Q: The target is arsenite methyltransferase: KGCICCHFDHVLQDYYGKILSQTSDLKSNACVPSAKPIPTYIRKALAEVHPDVTARYYGCGLVVPECLEGCRLLDLGCGSGRDCYMLSQLVGENGHITGVDMTENQLEVARKFIDYHMQKFGFKKPNVNFVQGYIEALREAGLEEKSYDVVISNCVLNLSPDKASVLQEAYHVLKDGGELYFSDIYSNARISESLRANKVLWGECLSGALWWEDFLRLAAEVGFSVPRLVTASIVSVGNEELQRLLGDYKFVSATYRLFKLPKNWEKKRCLVMYDGNITGSEEKLEFDAQYTFKVNEVMEVDGDVASILKNSRFSEEFTFHSQASTACCAKPKVMPVNPFELVEQLGSSDVLSSTGGCCGPQESCCM

The starting minibinder is: GERERRREEARAFYEELEAELGKTERKIASVEKMMAYVLDVNEPESAENYRELKARLADLEEIRAEIREILAEFDR

In silico complex, binder last:
Amino acid sequence: KGCICCHFDHVLQDYYGKILSQTSDLKSNACVPSAKPIPTYIRKALAEVHPDVTARYYGCGLVVPECLEGCRLLDLGCGSGRDCYMLSQLVGENGHITGVDMTENQLEVARKFIDYHMQKFGFKKPNVNFVQGYIEALREAGLEEKSYDVVISNCVLNLSPDKASVLQEAYHVLKDGGELYFSDIYSNARISESLRANKVLWGECLSGALWWEDFLRLAAEVGFSVPRLVTASIVSVGNEELQRLLGDYKFVSATYRLFKLPKNWEKKRCLVMYDGNITGSEEKLEFDAQYTFKVNEVMEVDGDVASILKNSRFSEEFTFHSQASTACCAKPKVMPVNPFELVEQLGSSDVLSSTGGCCGPQESCCM
Amino acid sequence: GERERRREEARAFYEELEAELGKTERKIASVEKMMAYVLDVNEPESAENYRELKARLADLEEIRAEIREILAEFDR
Repeated sequence: KGCICCHFDHVLQDYYGKILSQTSDLKSNACVPSAKPIPTYIRKALAEVHPDVTARYYGCGLVVPECLEGCRLLDLGCGSGRDCYMLSQLVGENGHITGVDMTENQLEVARKFIDYHMQKFGFKKPNVNFVQGYIEALREAGLEEKSYDVVISNCVLNLSPDKASVLQEAYHVLKDGGELYFSDIYSNARISESLRANKVLWGECLSGALWWEDFLRLAAEVGFSVPRLVTASIVSVGNEELQRLLGDYKFVSATYRLFKLPKNWEKKRCLVMYDGNITGSEEKLEFDAQYTFKVNEVMEVDGDVASILKNSRFSEEFTFHSQASTACCAKPKVMPVNPFELVEQLGSSDVLSSTGGCCGPQESCCM
Repeated sequence: GERERRREEARAFYEELEAELGKTERKIASVEKMMAYVLDVNEPESAENYRELKARLADLEEIRAEIREILAEFDR
């Protein structure tokens, strides 16, 4: 048991520390950035990160949720700290970023540049720190329960042999109303044991991928809200030997948001209106694949989404109105969303738009 | 020196207040639009929920007035 965990940890350290030393060594497109453009405010924040931190970062893409000012964030598998220093600017001096990684060589790089970034950002005290530890055991690394507004992870869960513990520890350290927002690779079927033993496939986040339905089940068992699919894209394997090994398995890269909701909250559908105050979402908030909230448009949400908005950091930017008794004219969204079907539908604009601005003052779509 | 540092701090504080005022005004507009929608449906149970919107609006208007007062002191 401990021997298996130690073996995988050593393989992972060897792959990222010695074998895969820079982004150009990647053998799949799993780390190819999303087709969506990076918002200007995020691009500017990334540009402020020291080149030596960026050069040592072997991940790709970005996992940046909305509404981060003043928040306490935890980055699982932070590596050299690129994302942490980008996020430090977004949470501001009164917020805080903790990065956790098992790879001490990467943390040495991250810690080296704390003073550089704090001076560049004009912060009088560090709002970032880096902790050596395993994402399966955050409390053993000294991270406190109910302490974080958001836990972020980018293609790290699949590298763990114990995904249940990772999700359980993330749930543990989140405040009530907190969010786990993360990207990873999901498969269309359970990955065979022989493929899971392949070192390269494991390091590329492929052979460790959960079947997306098993992920949903695991998240529910831990106690999270039903995972909401934010985006998904096809993962192509350009290497012929890897393609041959994978056979008929298919993969998507998907971003999910999961919430730790209060247990005693009554889930009732309601009307909501977004005010436009979230940075980067001044015209609309693209919350997930099913819901986009346009500024100042009345929208009916089901009880699950109502609970999420009311009990999370998003609540400050929404106006709520409970319906006493109505026949809803908007049909409920179907859950769960199959990420493989979503990707197939991305050639149609209908998939990315879940617009619900049908209830204007003169339109009684629910009456 | 000390005088320049205080001037920079005052300017940063002023700009922060202007941003906060803008956010507050957008929240007020959003609550007012929801209130207008609620009045169009004219249901008895809506009158009770409407009271909550009115209370929120009053809170936001108080915040707006406080910010405007502070900004007015900066303008002389």

A: Every structure and binding outcome discussed here comes from computation, not from experiment.

Q: Suppose K27E and N49F are introduced into the binder. What happens to its binding?

A: It probably weakens greatly, and no reliable pose emerges. In the starting binder, N49 on helix 2 packs against target H321 and hydrogen-bonds to the backbone of S322, while K27 on helix 1 grazes target D275, N277, E316 and E317. Glutamate may be repelled by that acidic patch, and phenylalanine lacks asparagine's polar group, so either could be responsible.

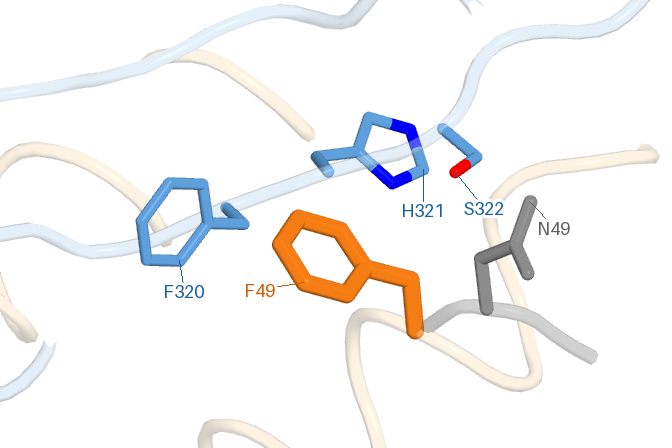
Binder N49F beside target F320, H321 and S322, with the old side chain gray, the new one orange and target residues blue. In every panel, a dashed line is a polar contact in that particular model; a bond that most other predictions lack is treated as absent in the text.

Q: What happens to affinity with K23Q and M34Y?

A: Predicted affinity falls sharply, again without a dependable pose. Binder K23, on helix 1, normally contacts target N277 and forms a salt bridge with E69, which glutamine cannot do. Further along that helix, M34 nestles among target L271, V272, M273, T319 and H321, where a rigid ring may not fit. The starting design remains the current lead.

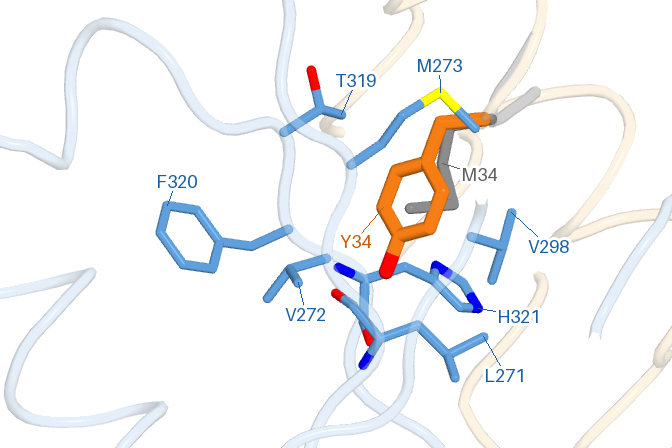
Binder M34Y, laid onto the earlier pose, near target L271, V272, M273, T319 and H321.

Q: What do S30T and E43D do to the strength of the complex?

A: They strengthen it in the model. On helix 1, T30 keeps serine's packing against target D275 and its hydrogen bond to N296, and also reaches M273, plausibly through its extra methyl group. In the binder's loop, E43 skims target A324 and S325, whereas D43 has no lasting partner. Binder E45 gains packing on target S322, although the K23 salt bridge and N49's bond to the target backbone disappear. Neither mutation can be credited alone, and both enter the current lead.

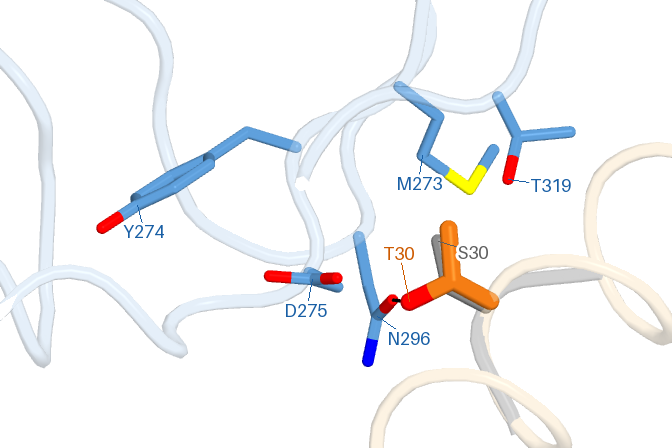
Binder S30T with target M273, D275 and N296.

Q: Is the D40R, N49S variant a stronger binder than the current lead, or a weaker one?

A: A stronger one, by prediction. Binder N49 packs and hydrogen-bonds with target H321 and S322, while the smaller S49 does so only with H321. Binder D43 now also bonds to that histidine, and E45 rests against target Q323. Serine may leave room for this polar arrangement. Position 40, on helix 1, has no persistent contact before or after, though its charge reversal could contribute. Both mutations are carried forward.

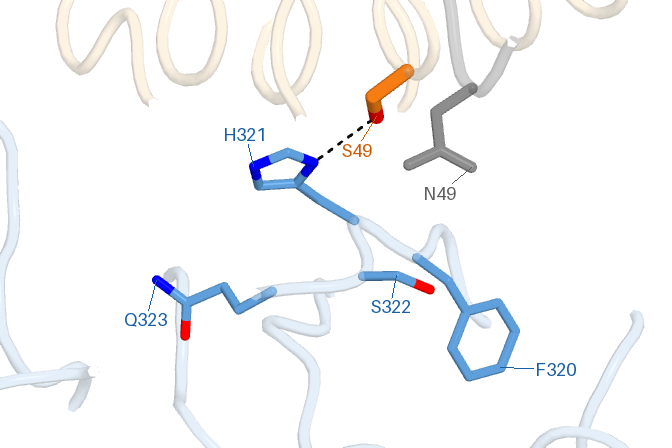
Binder N49S with target H321, S322 and Q323.

Q: Is the K33M, E45K variant better, worse or the same for binding?

A: About the same, as computed. On helix 1, M33 covers target M273 and N296 as lysine does, and adds P361. On helix 2, K45 keeps glutamate's contact with target Q323 and adds S322. Both sites seem to use side-chain packing more than charge. The current lead stays.

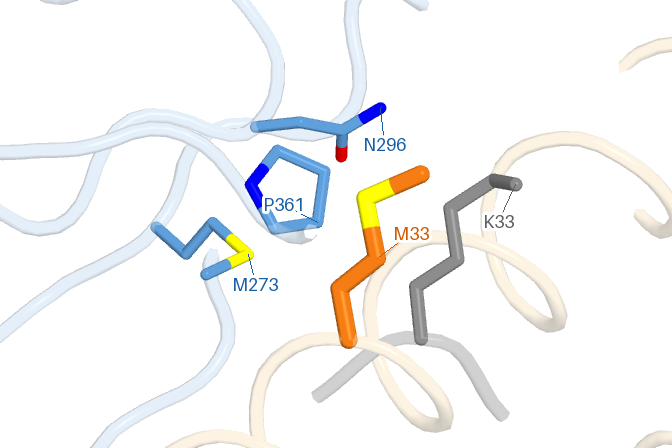
Binder K33M with target M273, N296 and P361.

Q: Suppose the binder takes K27N and R40Y. How does binding respond?

A: It probably weakens, so neither is kept. Binder N27 makes a hydrogen bond to the backbone of target E316, where lysine has only glancing contact, and Y40 is as unengaged as R40. The contacts don't explain the decline, though losing positive charge near the acidic patch might contribute.

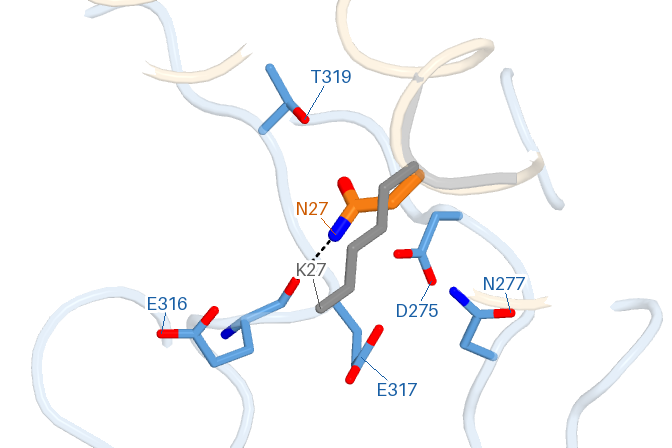
Binder K27N with target D275, N277, E316 and E317.

Q: What happens to affinity when K23L and R56H are introduced?

A: Modelled affinity drops steeply, and the binder shifts. L23 loses lysine's packing and backbone hydrogen bond with target N277. On helix 2, H56 loses arginine's hydrogen bonds to target T319 and the F318 backbone, perhaps for lack of reach. Binder R26 and T30 also give up their bonds to target N277 and N296, and new packing elsewhere apparently cannot compensate.

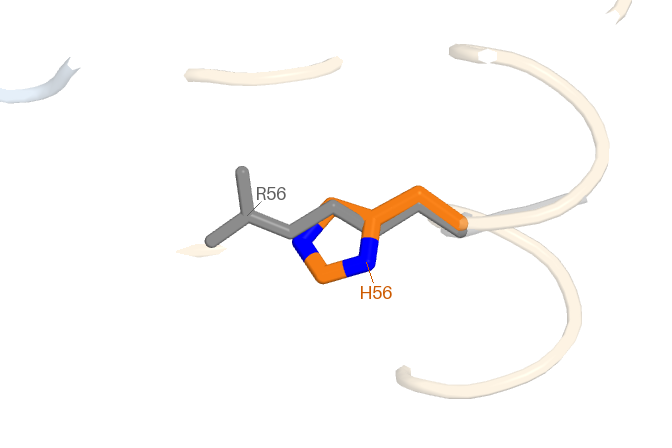
Binder R56H, with the old binder laid onto the new pose and no target residue near enough to draw.

Q: What do Y37R and V38W do to the strength of the complex?

A: They are predicted to weaken it severely, leaving no credible pose. Both sit late in helix 1, where Y37 lies against target L271 and V298, and V38 against H321. Arginine would bring charge to a hydrophobic patch, and tryptophan may crowd the histidine, but their effects can't be separated.

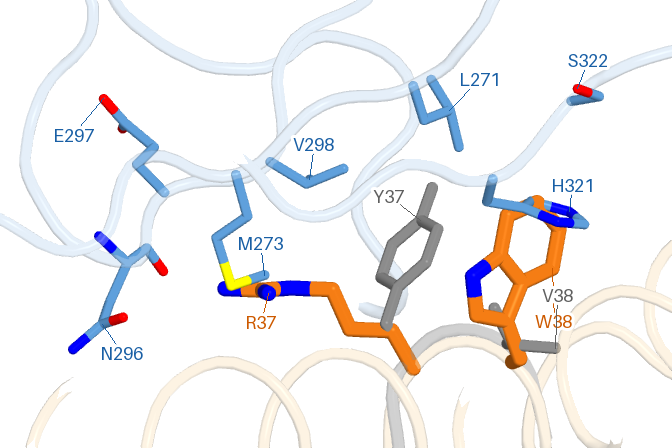
Binder Y37R and V38W, laid onto the earlier pose, near target L271, V298 and H321.

Q: Which describes the K23I, L53H variant, stronger than the current lead or weaker?

A: Neither; it is expected to bind equivalently. Binder I23 preserves the packing and backbone hydrogen bond with target N277, suggesting lysine is dispensable there. On helix 2, L53 only brushes target T319 and F320, whereas H53 packs against the first and bonds to the backbone of the second. Binder K27 also gains salt bridges to target D275 and E317. These additions bring no clear benefit, and the variant is set aside.

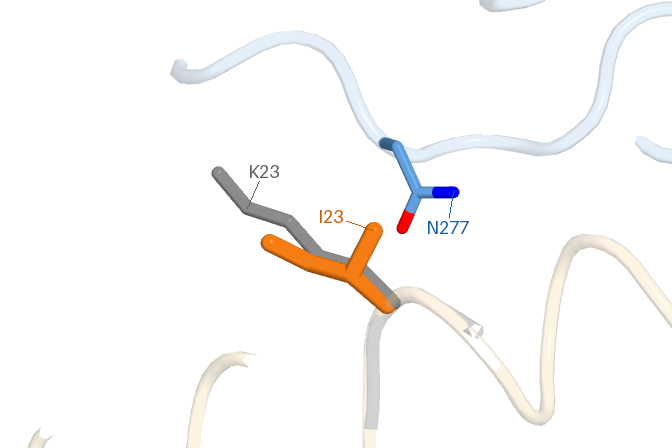
Binder K23I with target N277.

Q: Is the M34R, D43E variant better, worse or the same?

A: Far worse in the prediction, with no trustworthy pose. Binder M34 sits against target V272, M273, T319 and H321, where burying a charge would likely be costly. Together with the M34Y variant, this hints that the site prefers a flexible, nonpolar side chain. Neither mutation appears alone, however, and lengthening binder D43 could disturb its hydrogen bond to target H321.

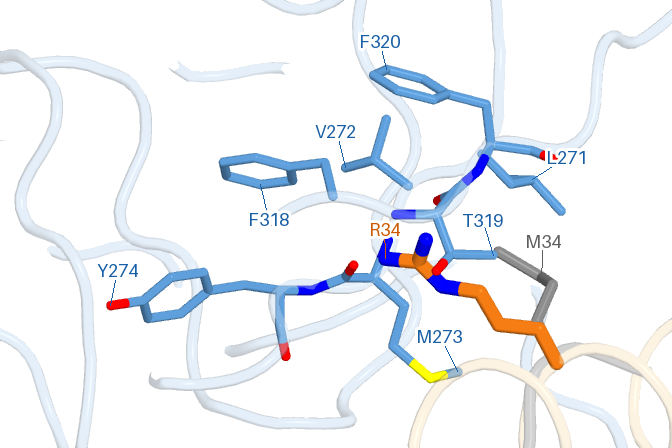
Binder M34R, laid onto the earlier pose, near target V272, M273 and T319.

Q: Suppose V38T and S49R go in. What happens to binding?

A: It likely becomes much weaker, and the pose moves. Binder T38 still touches target H321, as valine does, but R49 abandons that histidine for a salt bridge and backbone hydrogen bond with target E316. Binder R6 picks up target C5 and D9, while E45 loses target Q323. As with N49F, a bulky residue may not fit beside H321, and the new salt bridges may merely reflect a displaced binder.

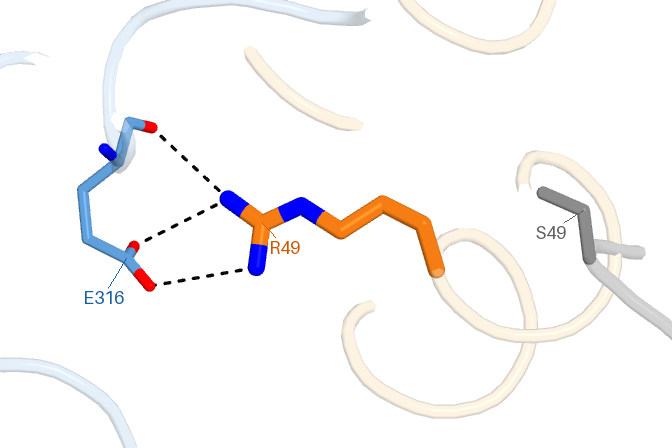
Binder S49R with target E316, the old binder laid onto the new pose.

Q: What happens to affinity with T30S and V31Y?

A: Computed affinity holds steady, so the current lead stands. Binder S30 retains target D275 and N296 but loses M273. Next door, Y31 packs against target T319, which valine hardly reaches. Binder L53 also settles on that threonine, and K27 engages target E316 and E317. These gains may offset the missing methyl, or it may matter little.

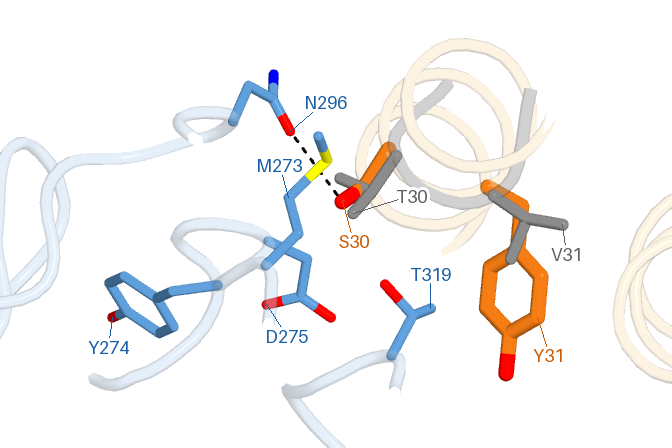
Binder T30S and V31Y with target M273, D275, N296 and T319.

Q: What do E9L and R56K do to the strength of the complex?

A: Nothing notable, according to the model, and neither is adopted. On helix 1, L9 loses glutamate's salt bridge to target K124. Binder K56 only skims target F318 and T319, without arginine's hydrogen bonds. Those interactions therefore look dispensable, so losing the R56 bonds is unlikely to explain the K23L, R56H result by itself.

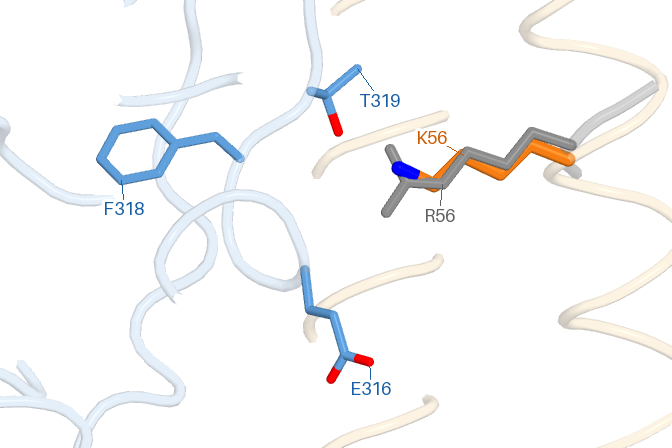
Binder R56K with target E316, F318 and T319.

Q: Which design comes out best overall?

A: The predictions favor the one carrying S30T, D40R, E43D and N49S: GERERRREEARAFYEELEAELGKTERKIATVEKMMAYVLRVNDPESAESYRELKARLADLEEIRAEIREILAEFDR

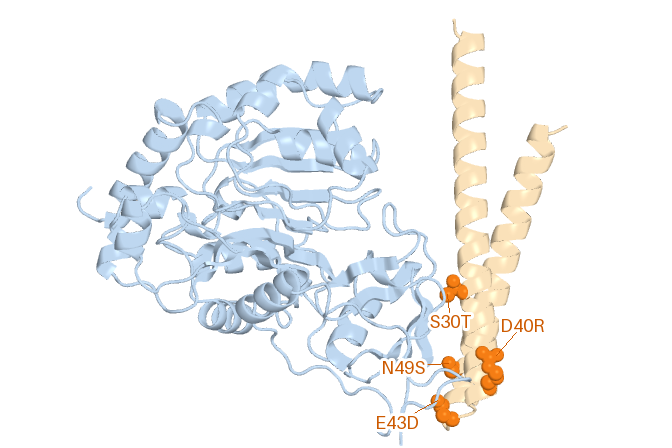
The whole final complex, with the target pale blue, the binder pale orange and side chains that differ from the start as orange spheres.

Q: What does this target want from a binder?

A: The predictions favor nonpolar packing from helix 1 across the target's strands: flexible M34 against target V272, M273, T319 and H321, aromatic Y37 against target L271 and V298, and compact V38 against target H321. Around that core they favor short polar side chains, with binder T30 bonding to target N296, and binder D43 and S49 to target H321. Binder positions 23 and 26 hold target N277, with lysine or isoleucine serving at 23, and lysine at 27 seems to suit the acidic patch.

Binder positions 9, 31, 33, 45 and 53 accept the replacements tried, and 56 accepts lysine. The predictions argue against bulk at 38 or 49, arginine at 34 or 37, tyrosine at 34, removing the positive charge at 27, and combining K23L with R56H. Because the mutations come in pairs, each single-position preference remains an inference.